The target was a thioredoxin family protein from Myxococcia, possibly a single domain of the full protein. Its binding site consisted mainly of exposed strands and nearby loops, and the binder was a 92-residue minibinder.

Target sequence: MAHTIDILFFDGCPHVERARRVVRLAIAWAGVAEPVAIREIRVADDGEARSRRFLGSPTVRVDDCDVDATGGRRDDFGIQCRIYETDGRLVPAPPVEWIVAALCRQVVRSCARP

Starting binder: QLKLLKRKFYATYRFKGDKIVRRFIFKDVPPSKFKNAEFTFYLQNEDGEEKKVKAKPSKIKKDGDKTYVYVPIKYDKGKEFINLTKVEIFVD

Backbone model:
């Protein structure tokens, strides 16, 4: 089953390269046999952030679903840096293990609907 | 005396002039809880060096069941301590 990973960001976000690194690492660690397409999507302004349901940079989606389980219940969209919480710590990009978990799931779901 | 707040929150931040404005979102916590709040930020740079910064809210607003707390910190270009790794929030 082929996968698409979207990295959504705004220009000037200091954490985009970290997101790129954790995505590459997650693909390697997941060991999926199928191709994985990586798309980088620039979000230009607060209006586009609302239309794309962009909570902040970087956002990582696997097959249109935010890798942060809490992301679907938020509506604080904007051109802003996003802070994630894992294991009692704050981090500036999704942990690699969230992306691995998303790549290893076989259940079809639709989280980021237009 | 101020006590450590043990509530979950979401956090984001924006660059604004010479400051980073950090925004915290709390569900079902009244704005008055933060009247005398003090935030202790634990920040890292890209080299892993850590520093602590204390700051107070500049703006508190409510929208529905959410309270938004804005906390500005001076942004020191060059050796940037941007990565927030921990925050301790002290309230009445």
């Amino acid at each position: 089953m082929a996968h698409t990973i979207d990295i959504l960001f705004f220009d000037g976000c200091p954490h985009v390269e970290r997101a790129r690194r954790v995505v590459r690492l997650a693909i390697a660690w997941a060991g999926v046999a199928e191709p994985v397409a990586i798309r980088e999507i620039r979000v230009a302004d607060d209006g586009e952030a609302r239309s794309r349901r962009f909570l902040g940079s970087p956002t990582v989606r696997v097959d249109d679903c935010d890798v942060d389980a809490t992301g679907g219940r938020r509506d604080d969209f904007g051109i802003q840096c996003r802070i994630y919480e894992t294991d009692g710590r704050l981090v500036p990009a999704p942990p690699v293990e969230w992306i691995v978990a998303a790549l290893c799931r076989q259940v079809v779901r639709s989280c980021a609907r237009p | 005396q101020l006590k450590l707040l043990k509530r979950k929150f979401y956090a984001t931040y924006r660059f604004k002039g010479d400051k980073i404005v950090r925004r915290f979102i709390f569900k079902d916590v009244p704005p008055s809880k933060f009247k005398n709040a003090e935030f202790t930020f634990y920040l890292q740079n890209e080299d892993g060096e850590e520093k602590k910064v204390k700051a107070k809210p500049s703006k508190i607003k409510k929208d529905g069941d959410k309270t938004y707390v804005y906390v500005p910190i001076k942004y020191d270009k060059g050796k940037e301590f941007i990565n927030l790794t921990k925050v301790e929030i002290f309230v009445d």

The site included target strand residues Q80, C81 and L90, helix residue D46, and loop residues P14, H15, T70, R74, D75, D76, I79 and I83. Binder strand 1 paired with the backbone of target C81 and I83, strand 7 met target L90, and strands 2 and 6 reached target D76 and D75. All structures and binding changes here were computed, not measured. Each variant was made from the best design so far, called the reference, and compared with it.

## T12R

Binder T12, on strand 1, rested against target Q80. When it was replaced with arginine, computed binding went down sharply. The variant could not be placed on the target with confidence. A long, charged side chain probably did not fit between the binder residues that paired with the target's backbone.

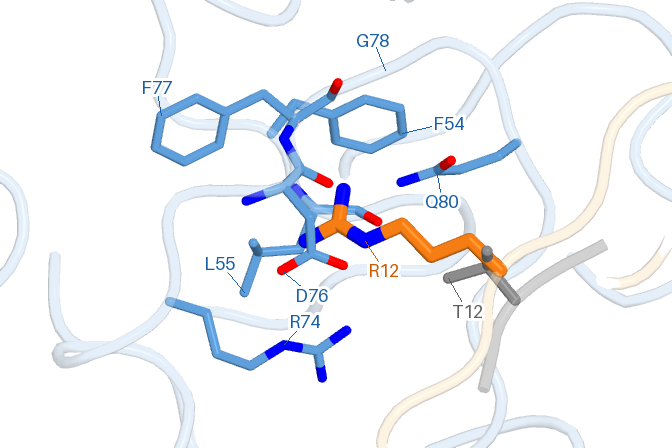
T12R laid onto the reference pose near target L55, R74, D76 and Q80, with the old side chain gray, the new one orange and target residues blue. The close-ups each come from a single predicted structure, whose polar contacts are dashed; a bond that most other predictions lack is treated as absent in the text.

## K86P

Proline replaced binder K86, a strand 7 residue that only grazed target L90. Computed binding went far down, and no reliable pose emerged. Since the lysine made so little contact, the likely cause was the backbone: proline lacks an amide hydrogen and can distort a strand.

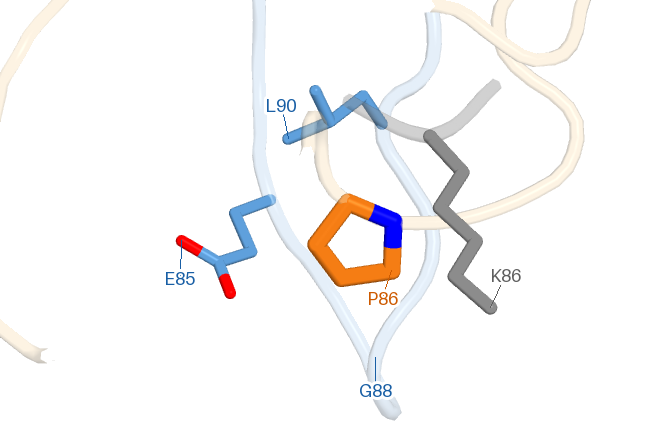
K86P beside target E85, G88 and L90.

## R14Y and L84S

This variant put tyrosine at binder R14 and serine at binder L84. The arginine had formed a salt bridge with target D46, hydrogen-bonded to the target's I79 backbone and leaned on its Q80, while the leucine lay against target I83 and L90. The pair sent computed binding steeply down.

Binder Y14 found no lasting contact and S84 hardly reached target L90, although binder N83 settled against target P92. Lost nonpolar packing may have contributed, but the substitutions' effects could not be separated.

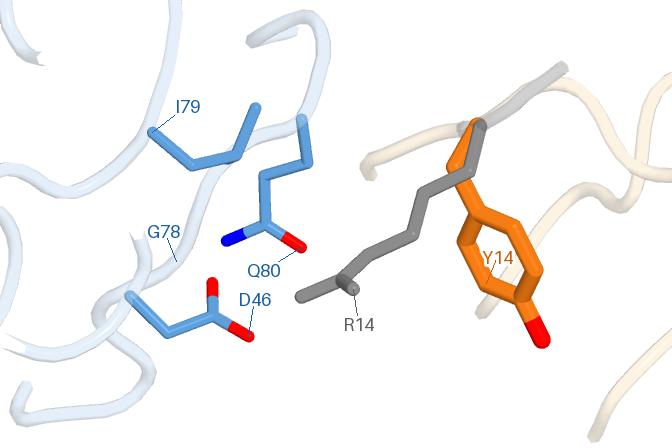
R14Y with target D46, G78, I79 and Q80.

## Y10N

Binder Y10, which lay against target T70 and R74 from strand 1, became asparagine. Computed binding went down by a wide margin. The predicted placement was uncertain, but a small amide plausibly could not cover the surface that the aromatic ring had covered.

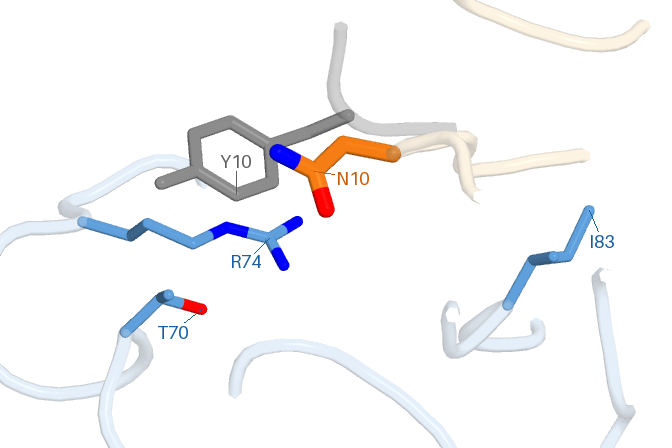
Y10N laid onto the reference pose near target T70, R74 and I83.

## R23K

On strand 2, lysine replaced binder R23, which had a salt bridge to target D76 and a hydrogen bond to target Q80. Computed binding went up, and the variant became the reference. Lysine kept the hydrogen bond and lost the salt bridge, so the contacts did not explain the gain. Arginine's bulkier tip may have been harder to accommodate.

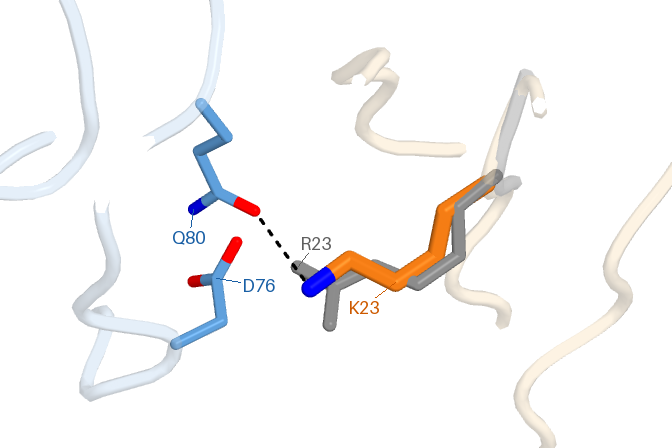
R23K next to target D76 and Q80.

## D47N

Binder D47, a loop residue with no consistent target contact, was changed to asparagine. Computed binding stayed about level, and the substitution was not kept. Asparagine did not engage the target either, so removing this charge apparently mattered little.

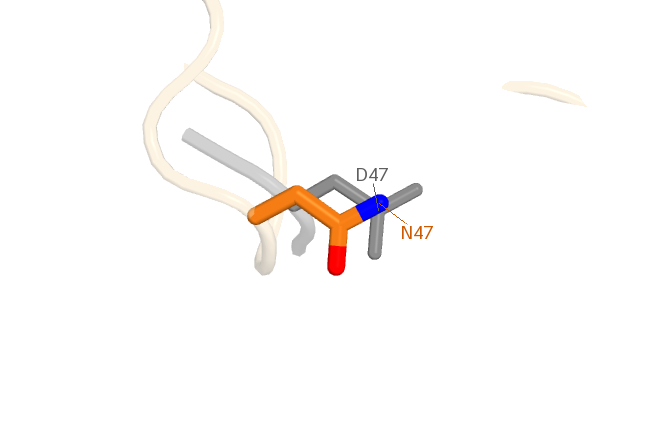
D47N, with no target residue near enough to be drawn.

## L84M and T85N

Neighbors on binder strand 7 changed together, L84 to methionine and T85 to asparagine. In the reference, the leucine touched target L90 and the threonine shared a backbone hydrogen bond with it. Computed binding went down.

The backbone bond survived, methionine reached target I83 and L90, and binder I82 met target P14, so lost contacts were not the explanation. Methionine's flexibility or asparagine's weaker preference for strands may have carried a cost.

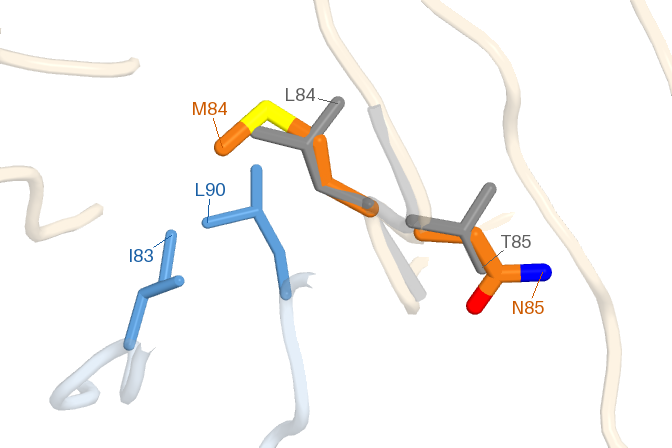
L84M and T85N beside target I83 and L90.

## R14W

Tryptophan took the place of binder R14, which formed a salt bridge with target D46 and lay against target Q80. There was little change in computed binding, and arginine was retained. The new ring merely brushed target I79 and Q80, suggesting that the salt bridge was dispensable, as exposed ion pairs often are.

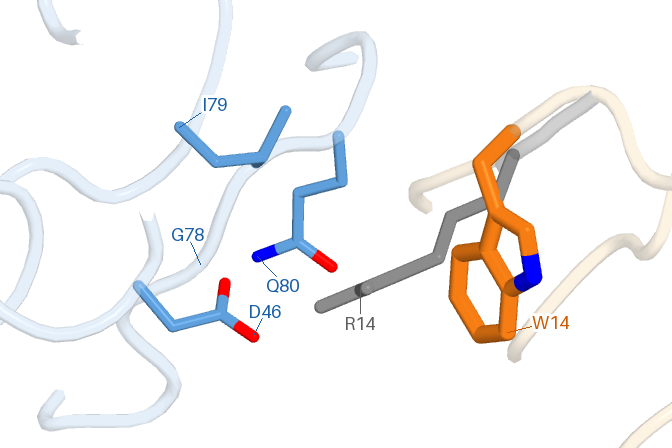
R14W with target D46, G78, I79 and Q80.

## F15Y and L84F

Binder F15, on strand 1 against target P14, became tyrosine, and binder L84, against target L90, became phenylalanine. Computed binding went down heavily. Both positions kept their partners, and binder F84 also reached target I83, leaving no clear cause in the contacts. Either the added hydroxyl or the greater bulk on strand 7 may have fitted poorly.

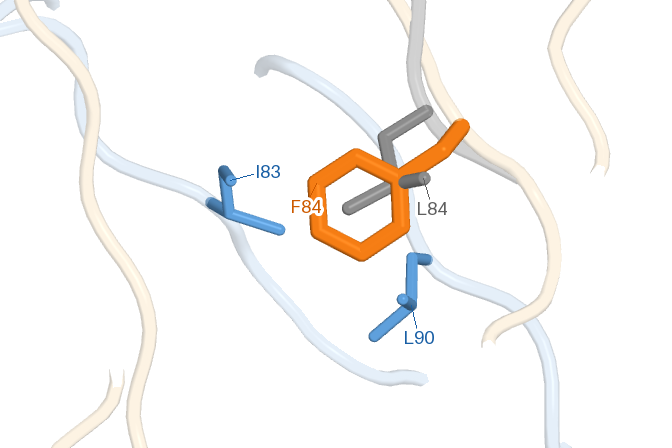
L84F near target I83 and L90.

## F15I

Here binder F15, the partner of target P14, was changed to isoleucine. Computed binding held roughly steady, and the reference stood. Isoleucine made no persistent contact with the target, which implied that the ring's packing against the proline had added little.

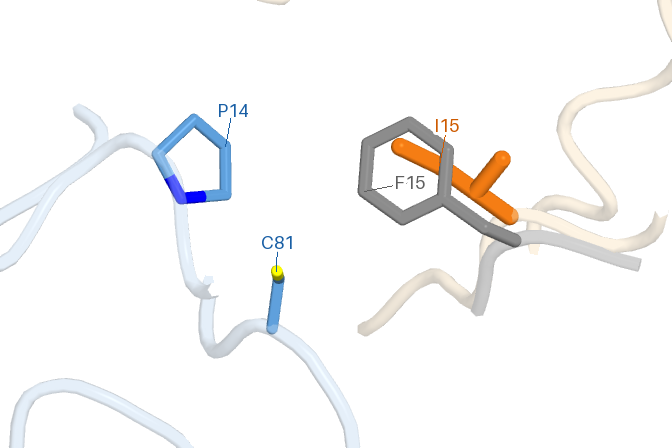
F15I with target P14 and C81.

## Y10P and R14K

Proline replaced binder Y10, which covered target T70 and R74, and lysine replaced binder R14, which contacted target D46 and Q80. Together they drove computed binding far down, leaving no trustworthy pose. Lysine preserved the charge, whereas proline removed a ring and could have bent strand 1. That made proline the likelier cause, although it was not tested alone.

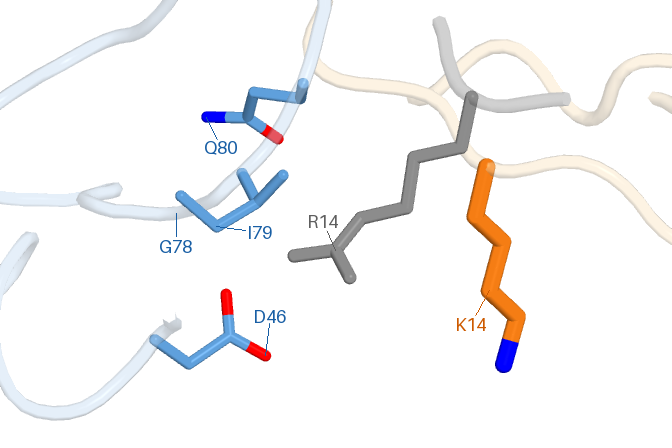
R14K laid onto the reference pose near target D46, G78, I79 and Q80.

## R22Y and D47K

Binder R22, on strand 2 and just within reach of target I83, became tyrosine, while binder D47, away from the interface, became lysine. Computed binding went up, and both substitutions joined R23K in the reference.

Binder Y22 now sat against target I83, and binder I82 gained contact with target P14. An aromatic ring probably suited the target's nonpolar isoleucine better than arginine had. Binder K47 made no stable target contact, but an indirect contribution could not be excluded.

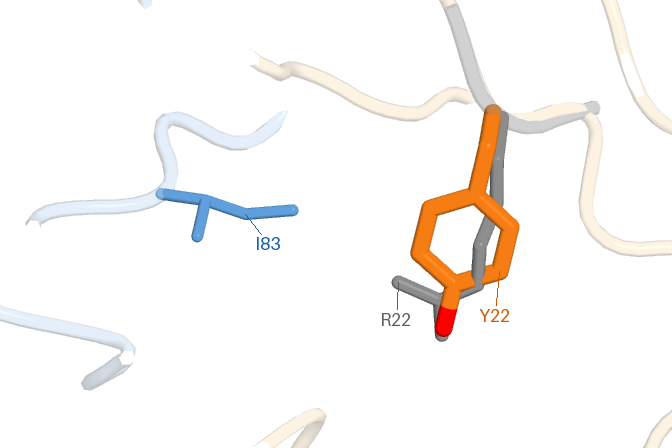
R22Y beside target I83.

## L84D and T85N

Aspartate replaced binder L84 and asparagine replaced binder T85, which met target L90 through side chain and backbone, respectively. With this pair, computed binding went down.

The backbone bond remained, but binder D84 now formed a salt bridge with target R18 and touched target V91. Binder N83 also hydrogen-bonded to target R18, and binder F9 and V87 met target L90. The interface seemed to have shifted, perhaps without making up for the lost leucine or the strand-favoring threonine.

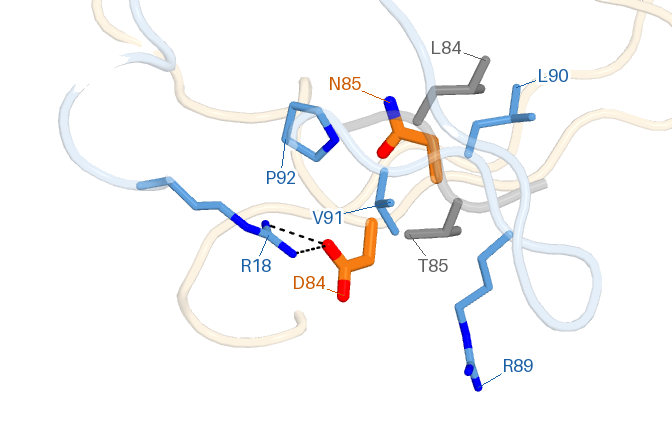
L84D and T85N near target R18, L90, V91 and P92, with the reference binder laid onto the new pose.

## K23M and K86R

Binder K23, hydrogen-bonded to target Q80, became methionine, and binder K86, at the edge of target L90, became arginine. Computed binding hardly moved, and neither substitution was adopted. Methionine only skimmed target D76 and Q80, and arginine remained marginal to target L90. Unless the effects cancelled, the lysine's hydrogen bond was probably not essential.

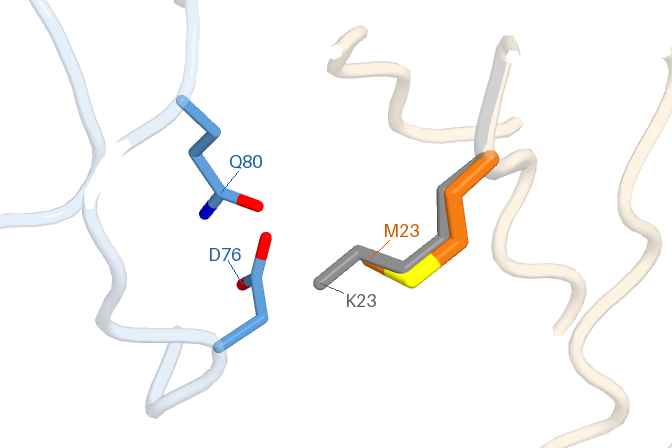
K23M with target D76 and Q80.

## N83Y

Tyrosine was placed at binder N83, a strand 7 residue in faint contact with target H15 and P92. Computed binding was about the same, so asparagine stayed. The ring did rest against target H15, but this contact at the rim of the site apparently offered little net benefit.

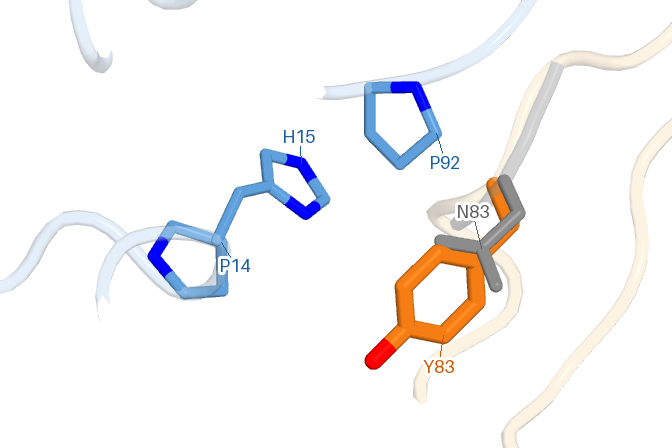
N83Y near target P14, H15 and P92.

## Y10R and N83K

Arginine replaced binder Y10, which lay on target T70 and R74, and lysine replaced binder N83, which lightly touched target H15 and P92. Computed binding went down in this variant.

Binder R10 lay against the like-charged target R74, and binder K83 touched target P92 while approaching target R18. Binder A11 also lost its packing with target I83. Repulsion between positive charges at either position was a plausible cause.

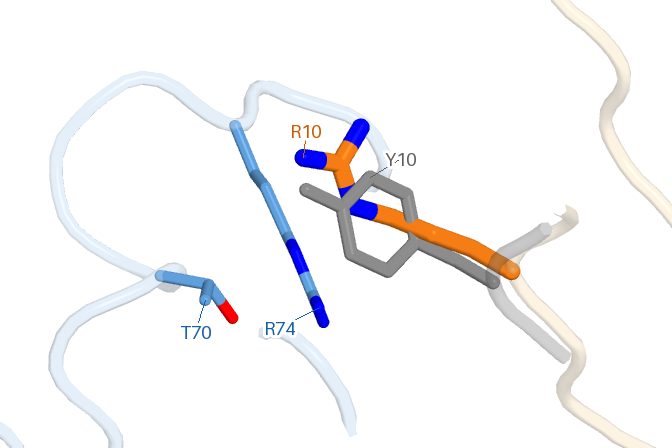
Y10R beside target T70 and R74.

## K66L

On strand 6, binder K66 formed a salt bridge with target D75. Changing it to leucine left computed binding essentially unchanged, and lysine was kept. Leucine had no regular target partner, so the ion pair had probably gained little over leaving both charges in water.

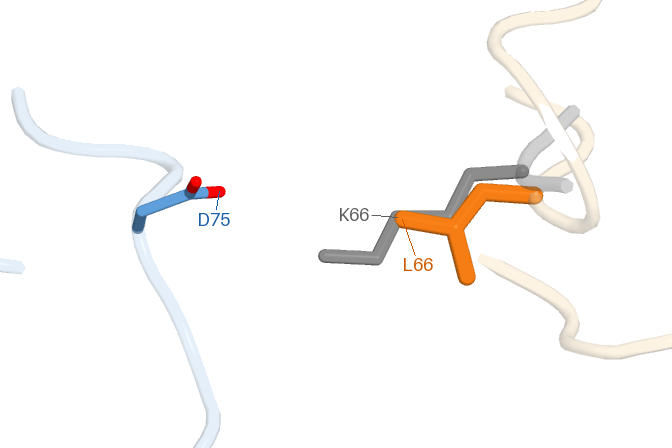
K66L near target D75.

## Y13F

Phenylalanine replaced binder Y13, a strand 1 residue that hydrogen-bonded to target H15, paired with the backbone of target C81 and lay across target C81 and I83. Computed binding showed no clear change, and the reference kept tyrosine.

The new ring preserved the packing and backbone pairing, and touched target H15 without a hydrogen bond. Binder N83 now bonded to that histidine, and binder T12 reached target C81. The hydroxyl thus appeared dispensable or readily compensated.

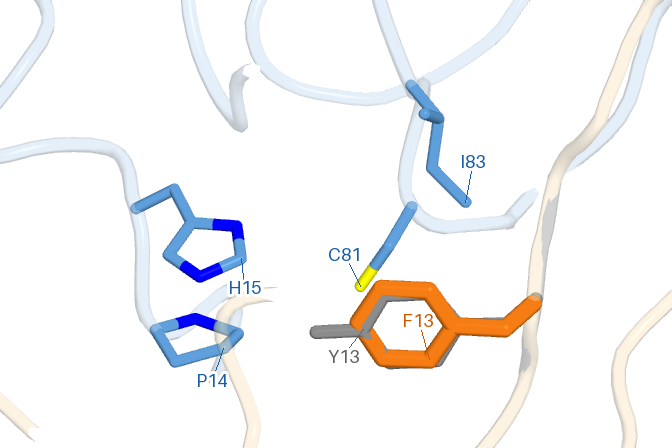
Y13F among target P14, H15, C81 and I83.

## The final design

The best design carried R22Y, R23K and D47K. Its computed binding went far up from the start, and its interface was predicted with confidence.

Final binder: QLKLLKRKFYATYRFKGDKIVYKFIFKDVPPSKFKNAEFTFYLQNEKGEEKKVKAKPSKIKKDGDKTYVYVPIKYDKGKEFINLTKVEIFVD

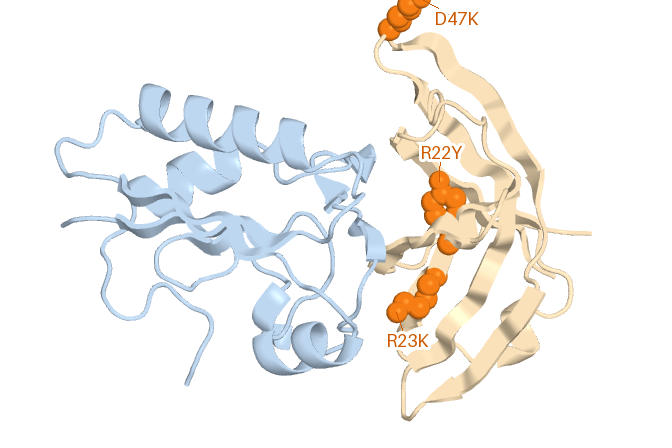
The whole final complex, with the target pale blue, the binder pale orange and the side chains changed by R22Y, R23K and D47K as orange spheres.

## What the predictions favored

The predictions favored a binder whose strands paired with the target's backbone: binder A11 with target I83, Y13 with target C81, and T85 with target L90. On binder strand 1, they preferred tyrosine at position 10 against target T70 and R74, and compact threonine at position 12 beside target Q80. Either tyrosine or phenylalanine served at position 13.

Around this core, the best binder had an aromatic ring at position 22 against target I83 and leucine at position 84 against target L90. Every variant that replaced this leucine lowered computed binding, although neither position was changed alone. At binder position 23, lysine was favored over arginine, and methionine appeared acceptable. The salt bridges to target D46, D75 and D76 each seemed optional, as did the ring at binder position 15.

The predictions argued against arginine at binder position 12, a small polar residue at position 10, and proline in the interface strands. Less directly, they also disfavored replacing binder T85 with asparagine and placing positive charges beside target R74 or R18.